Client: Here is the target, a tetratricopeptide repeat protein from Streptomyces: YHELGVVAQDRGRLEDAEDWYRKSLTINEDLDNRHGMASTYHQLGVVAQLRGRLEDAEDWYRKSLTINEDLDNRPGMASTYHQLGVVAQLRGRLEDAEDWYRKSLTI

And here is the starting design, a minibinder of 74 residues: MEKLVKKFLESFDLSENQRKAVRAIGEVVEEDGGSEEAKNKVANIIEDLGLEGNAEDFAEMVFEQFVAAYEASQ

Structure prediction before any mutation:
């Protein structure tokens, strides 16, 4: 286990990965597994980012962050803050990126 | 973990070897969590069952998801 199941340059594999994580999200919702939901939202963000869909990636990451905040899951918050910083930077929103990175470093 | 394994087996259209992998990964995570030992065992499962390409990626996703659920229970 050294790769995310979604980290692939093959377009078909990224589409498959999105489908898998959407199904995993449903499973986690059915089991009321909020940590699993946050993890899955985060991974959907990663897939969207790799597919070049930066607005979608931000939306998925924010859903993950909301759950991690409710759970006071500081490692999950730090990871998600970092990715929001990366997305903001890729979108040319450098001030926003700095704010996200600072939150990641201080949490 | 038993419920999560069952849900994955029901929700995905899996080959027999993928089903074996899901069950085996569940056992590894329940015993070893997300530890380095668990990662090694999962790598061996993937190799032993001949999972390649998408099947390998799926198994890695399963491991990630089961570890996240395991950590929530700690």
């Amino acid at each position: 286990y050294h790769e995310l199941g979604v980290v692939a340059q093959d377009r078909g594999r990224l589409e498959d990965a999105e489908d898998w994580y959407r199904k995993s999200l449903t499973i986690n919702e059915d089991l009321d597994n909020r940590h699993g939901m946050a993890s899955t939202y985060h991974q959907l963000g990663v897939v969207a980012q790799l597919r070049g869909r930066l607005e979608d990636a931000e939306d998925w990451y924010r859903k993950s962050l909301t759950i991690n905040e409710d759970l006071d899951n500081r490692p999950g918050m730090a990871s998600t803050y970092h990715q929001l910083g990366v997305v903001a930077q890729l979108r040319g929103r450098l001030e926003d990126a700095e704010d996200w990175y600072r939150k990641s470093l201080t949490i | 973990m038993e419920k999560l394994v069952k849900k994955f087996l029901e929700s995905f259209d899996l080959s027999e070897n993928q089903r074996k992998a899901v069950r085996a990964i569940g056992e590894v995570v329940e015993e070893d969590g997300g530890s380095e030992e668990a990662k090694n065992k999962v790598a061996n499962i993937i190799e032993d069952l001949g999972l390649e390409g998408n099947a390998e990626d799926f198994a890695e996703m399963v491991f990630e998801q089961f570890v996240a659920a395991y950590e929530a229970s700690q």

Where do they meet?

Consultant: On a mostly helical face of the target. The binder's first helix lays L4, K7, F8 and S11 over a patch formed by target I27 and L31. Binder F12, in a loop, joins N54, D57, F58 and M61 of the fourth helix around target W20, while binder E64 and Q65 supply hydrogen bonds farther along. Every structure and outcome here reflects how a prediction model sees the interface, not a laboratory measurement.

Client: What does E64K in the binder do?

Consultant: The modelled interface deteriorates. Binder E64 hydrogen-bonds to target Y21, whereas lysine only grazes target Q43. A carboxylate can accept a hydrogen bond from a tyrosine hydroxyl and a charged lysine cannot, which probably explains the loss. The starting sequence remains the working design, the one each mutant is built on and compared with.

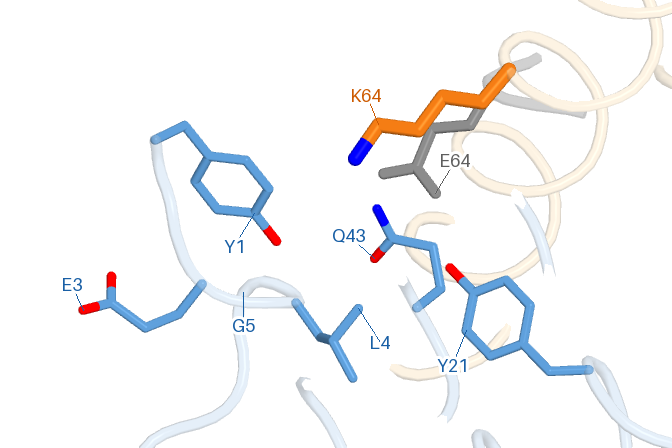
E64K, with the old side chain gray, the new one orange and target residues, including Y21 and Q43, blue. Throughout, dashed lines are the polar contacts of just the one model drawn; the text goes by what most predictions agree on, which may be fewer bonds.

Client: What about K7W, in the first helix?

Consultant: It comes out far behind in the prediction. The lysine lies against target I27 and L31, but with tryptophan the binder cannot be placed reliably. The bulky ring may fit poorly where a flexible chain sat, though there are no new contacts to confirm that.

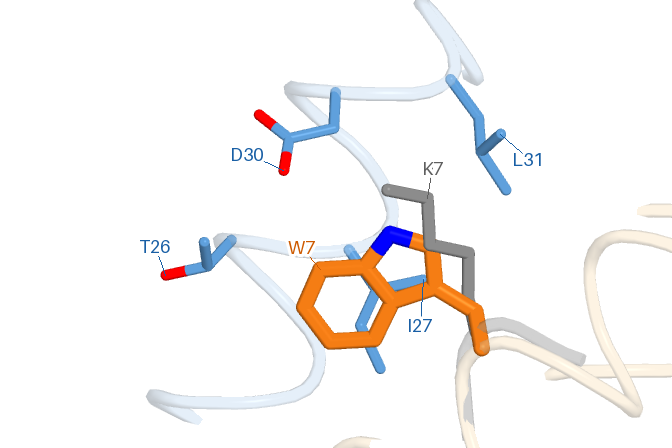
K7W beside target T26, I27, D30 and L31.

Client: And F8I next door?

Consultant: This mutant comes out behind. Binder F8 rests on target I27, which isoleucine hardly reaches, and binder S11 loses its contact with I27 too. A salt bridge appears between binder K7 and target D30, but apparently does not make up for the looser packing.

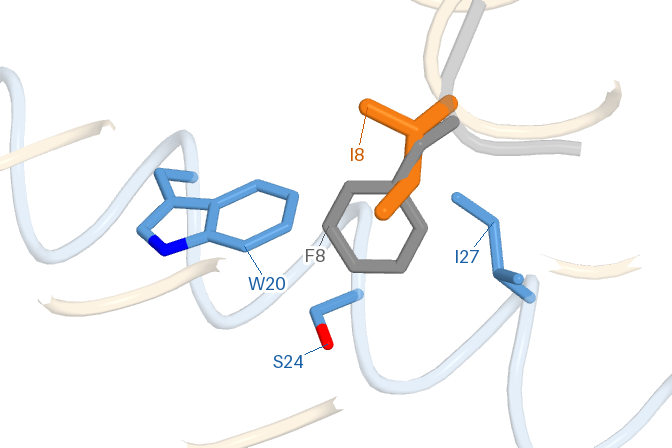
F8I with target W20, S24 and I27.

Client: How does L4Y fare?

Consultant: The modelled interface improves. Leucine at this first-helix position touches only target L31. Tyrosine covers both I27 and L31 and hydrogen-bonds to target N28 and N33. It seems suited to a hydrophobic patch with a polar rim, offering a ring to the one and a hydroxyl to the other. L4Y enters the working design.

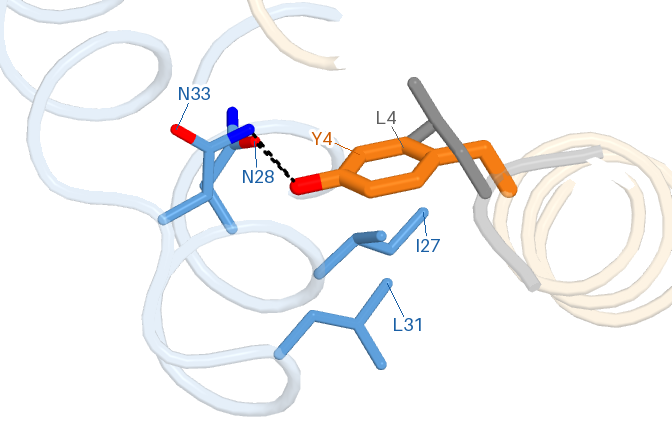
L4Y among target I27, N28, L31 and N33.

Client: What happens with A38G?

Consultant: The prediction is essentially unchanged. This position is in the binder's third helix, where neither alanine nor glycine keeps any contact with the target. The working design retains alanine.

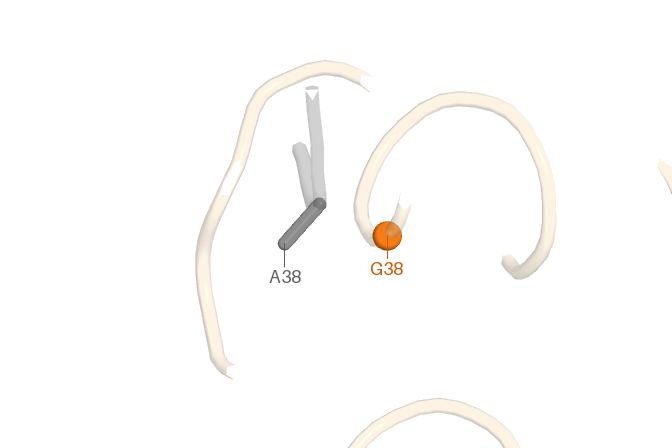
A38G, with no target residue near enough to draw.

Client: And Q65H, in the fourth helix?

Consultant: The modelled interface deteriorates sharply. Binder Q65 sits against target S24 and hydrogen-bonds to S24, N28 and T40, while the histidine mutant has no dependable binding position. Glutamine carries a donor and an acceptor on a flexible arm, and a rigid ring probably cannot reproduce that geometry.

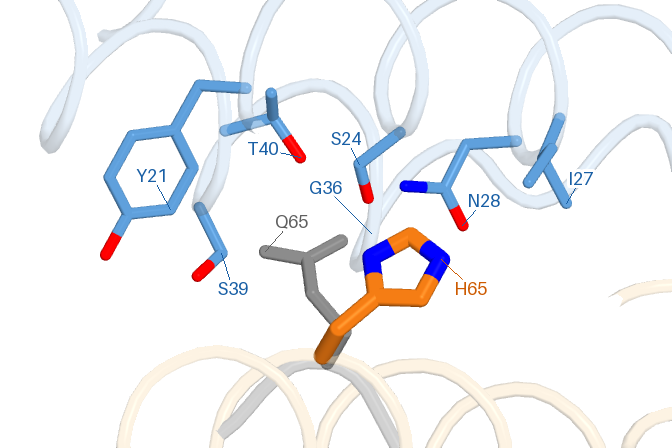
Q65H overlaid on the earlier design's pose, near target S24, N28 and T40.

Client: Suppose Q65H is paired with A69F?

Consultant: The pair comes out far behind in the prediction. Before the change, binder Q65 has its hydrogen bonds and A69 just brushes target N33; afterwards, the binder's placement is uncertain. Q65H does this alone, so the result says little about phenylalanine beyond its failure to rescue the interface.

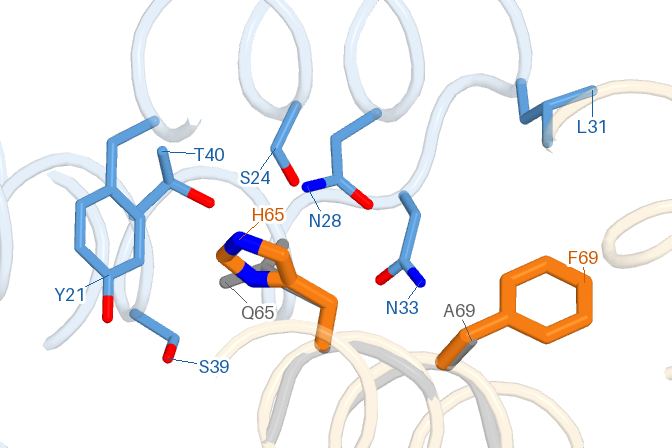
Q65H and A69F overlaid on the earlier design's pose, near target S24, N28, N33 and T40.

Client: What does A55E do?

Consultant: It comes out about level. Although position 55 belongs to the binder's fourth helix, neither alanine nor glutamate engages the target consistently, so the new charge appears to have no partner there. It is not carried forward.

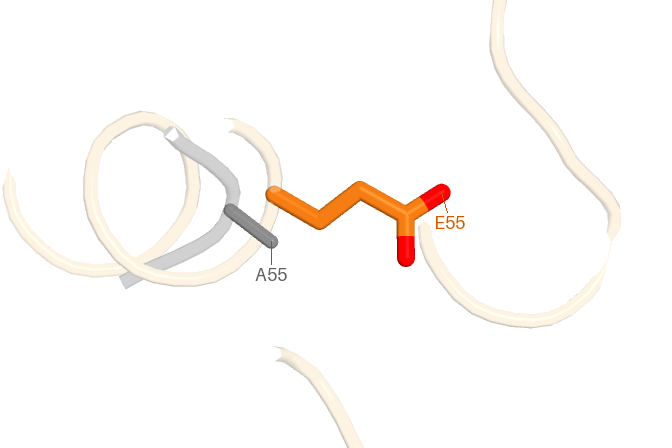
A55E, with no target residue within drawing range.

Client: How about F8L?

Consultant: Here the modelled interface deteriorates greatly. Like isoleucine, leucine only skims target I27, where phenylalanine makes a full contact. Together the two mutants suggest that hydrophobicity alone is insufficient and that the reach or flat face of a ring matters. The contacts do not explain why leucine costs so much.

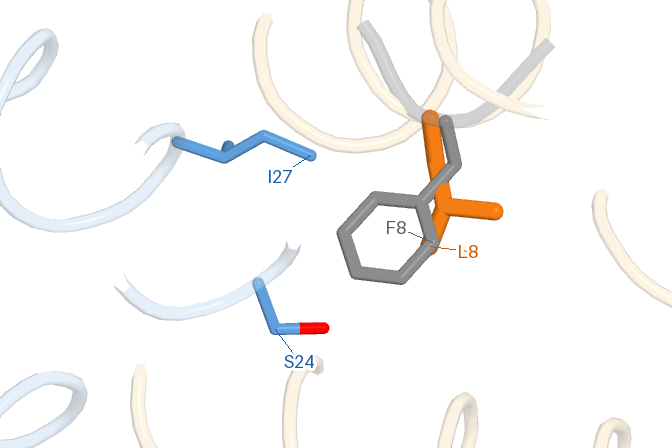
F8L beside target S24 and I27.

Client: And F12D together with Q65H?

Consultant: That mutant falls far behind in the prediction. Binder F12 normally lies on target W20 and K23, and Q65 bonds to the polar patch around target S24, but with both replaced no reliable arrangement emerges. Aspartate is plausibly a poor cover for a tryptophan ring, yet its effect cannot be separated from that of Q65H.

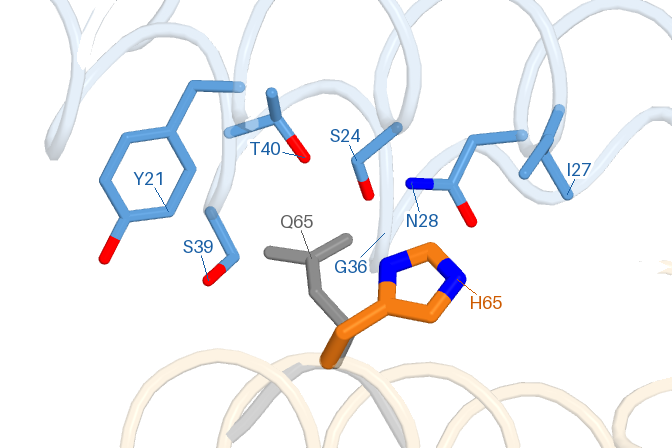
The Q65H substitution of this pair, overlaid on the earlier design's pose near target S24, N28 and T40.

Client: What about A69M?

Consultant: The modelled interface deteriorates. Methionine presses against target N33, which alanine hardly touches, but binder Y4 loses its hydrogen bond to that same residue. The longer side chain seems to gain its contact at the expense of a more useful one.

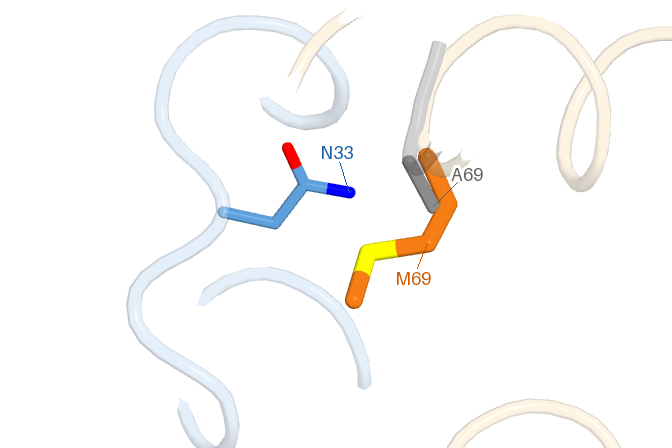
A69M next to target N33.

Client: And A69I at the same position?

Consultant: Isoleucine also comes out behind. It makes only glancing contact with target N28 and N33, little more than alanine does with N33. The contacts give no clear cause, though both substitutions suggest that hydrophobic bulk is unwelcome beside these polar residues. The working design still carries only L4Y.

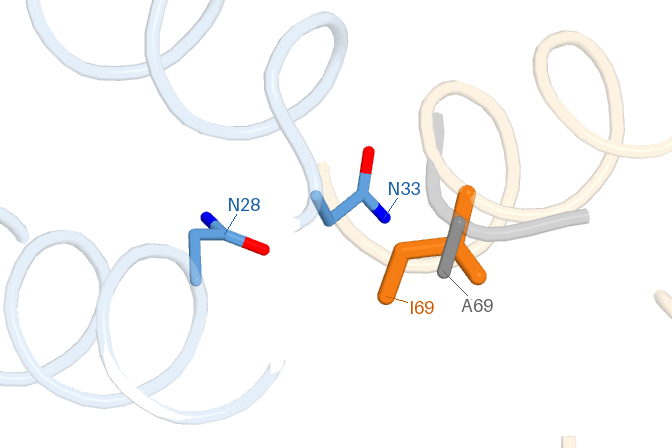
A69I with target N28 and N33.

Client: What does M61F give?

Consultant: It comes out ahead in the prediction. Binder M61 lies against target W20 and Y21, and phenylalanine keeps those contacts while extending to target S24. A rigid aromatic ring probably fits these aromatic neighbors better than a flexible chain does. Binder Q65 loses its hydrogen bond to target N28, but the balance is favorable, and M61F joins the working design.

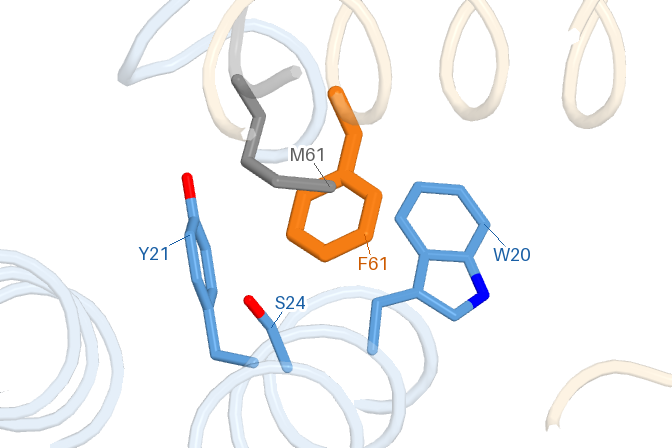
M61F among target W20, Y21 and S24.

Client: How does Q65N compare?

Consultant: With asparagine, the modelled interface deteriorates. In the current working design, Q65 both hydrogen-bonds to target S24 and packs against it. Asparagine keeps the bond but loses the packing, while binder S11 picks up contact with target I27. Since the amide is the same and the chain is one carbon shorter, reach is the likely issue.

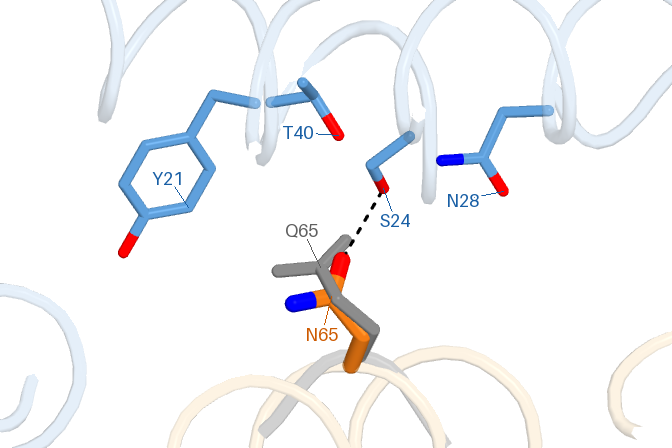
Q65N with target Y21, S24, N28 and T40.

Client: And N54E?

Consultant: The prediction hardly moves. Binder N54 hydrogen-bonds to target D16 and leans on target W20. Glutamate keeps the W20 contact but exchanges the bond for a negative charge close to D16. That would ordinarily be unfavorable, and the contacts do not show why it is tolerated. Asparagine stays.

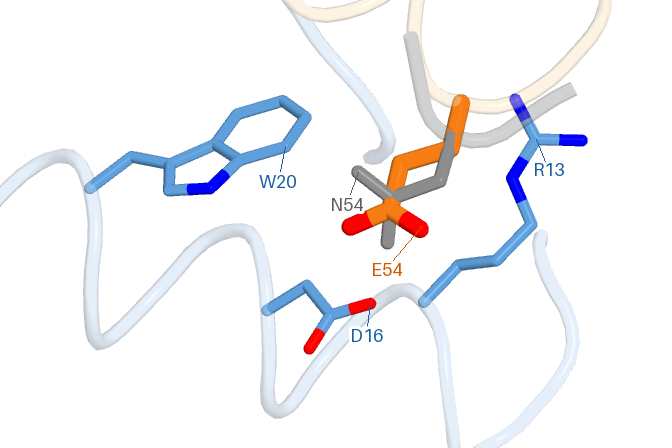
N54E near target R13, D16 and W20.

Client: What does K7W do in the current working design?

Consultant: It again comes out far behind. This time the binder can be placed, with tryptophan against target I27, D30 and L31. Lysine, however, already covers I27 and L31 and also forms a salt bridge with D30. Its slim carbon chain and charged tip seem to match this spot in a way that a large neutral ring cannot.

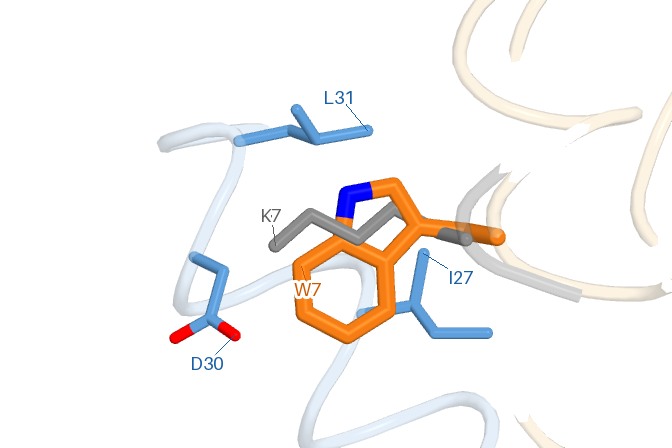
K7W with target I27, D30 and L31.

Client: What about F8Y combined with A68N?

Consultant: The modelled interface improves. Binder Y8 preserves the ring contact with target I27 and adds a hydrogen bond to target S24. In the fourth helix, N68 hydrogen-bonds to target S39, where alanine has no lasting contact. Meanwhile, binder Y4 gives up its bond to target N28. Each substitution offers a partner to a serine hydroxyl, so either or both could be responsible. Both go into the working design.

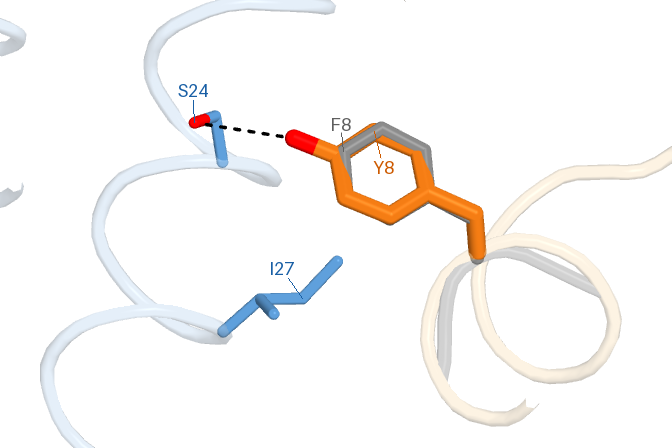
The F8Y substitution of this pair, beside target S24 and I27.

Client: And S11V with E60L?

Consultant: They leave the modelled interface about as it was. Valine keeps serine's contact with target I27 and adds target K23, while binder position 60 has no persistent target contact as either residue. The hydrogen bond from binder N68 to target S39 disappears. The gain and loss may cancel, or both may be minor. Neither substitution is kept.

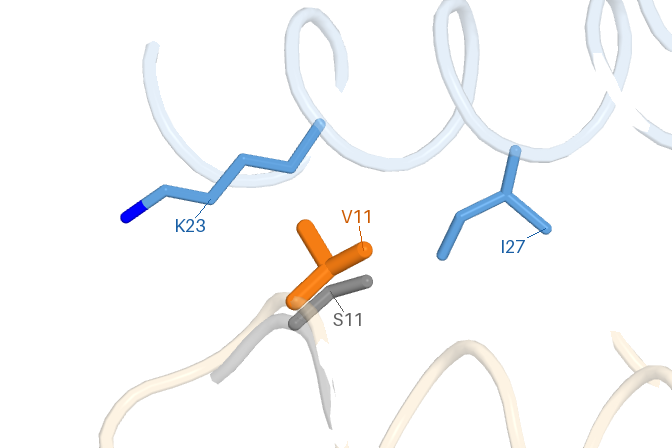
The S11V substitution of this pair, beside target K23 and I27.

Client: Which design is best overall?

Consultant: The one carrying L4Y, F8Y, M61F and A68N. It comes out far ahead of the start, with a confidently predicted interface, though whether it really binds is unknown.

Its sequence is: MEKYVKKYLESFDLSENQRKAVRAIGEVVEEDGGSEEAKNKVANIIEDLGLEGNAEDFAEFVFEQFVNAYEASQ

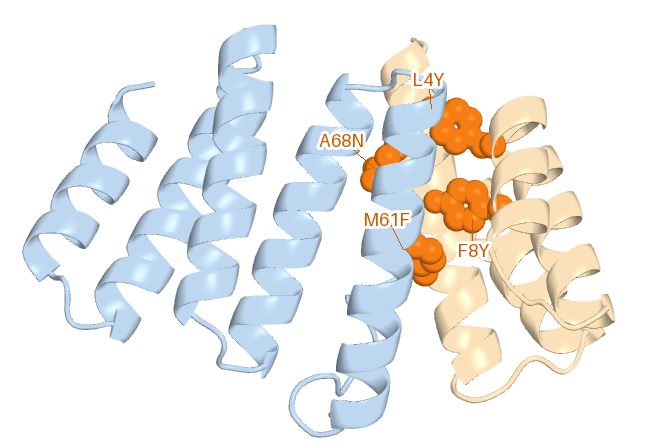
The whole final complex, with the target pale blue, the binder pale orange and side chains that differ from the start as orange spheres.

Client: So what does this target want from a binder?

Consultant: The predictions favor covering two hydrophobic patches while pairing with the polar groups around them. Over target I27 and L31, that means tyrosine at binder position 4, reaching target N33, an aromatic ring at 8, and lysine at 7 to meet target D30. Around target W20 and Y21, they favor phenylalanine at binder position 61. Binder F12 and F58 also cover W20, and binder D57 forms a salt bridge with target R13, though no mutant isolates their contributions.

Among the binder's polar positions, the predictions prefer glutamate at 64 for target Y21 and glutamine at 65 for target S24. Tyrosine at 8 and asparagine at 68 are favored as a pair, bonding to target S24 and S39.

They argue against tryptophan at binder position 7, leucine or isoleucine at 8, lysine at 64, and histidine or asparagine at 65. At 69 they prefer a small alanine to a larger hydrophobic side chain, even one that touches more of the target.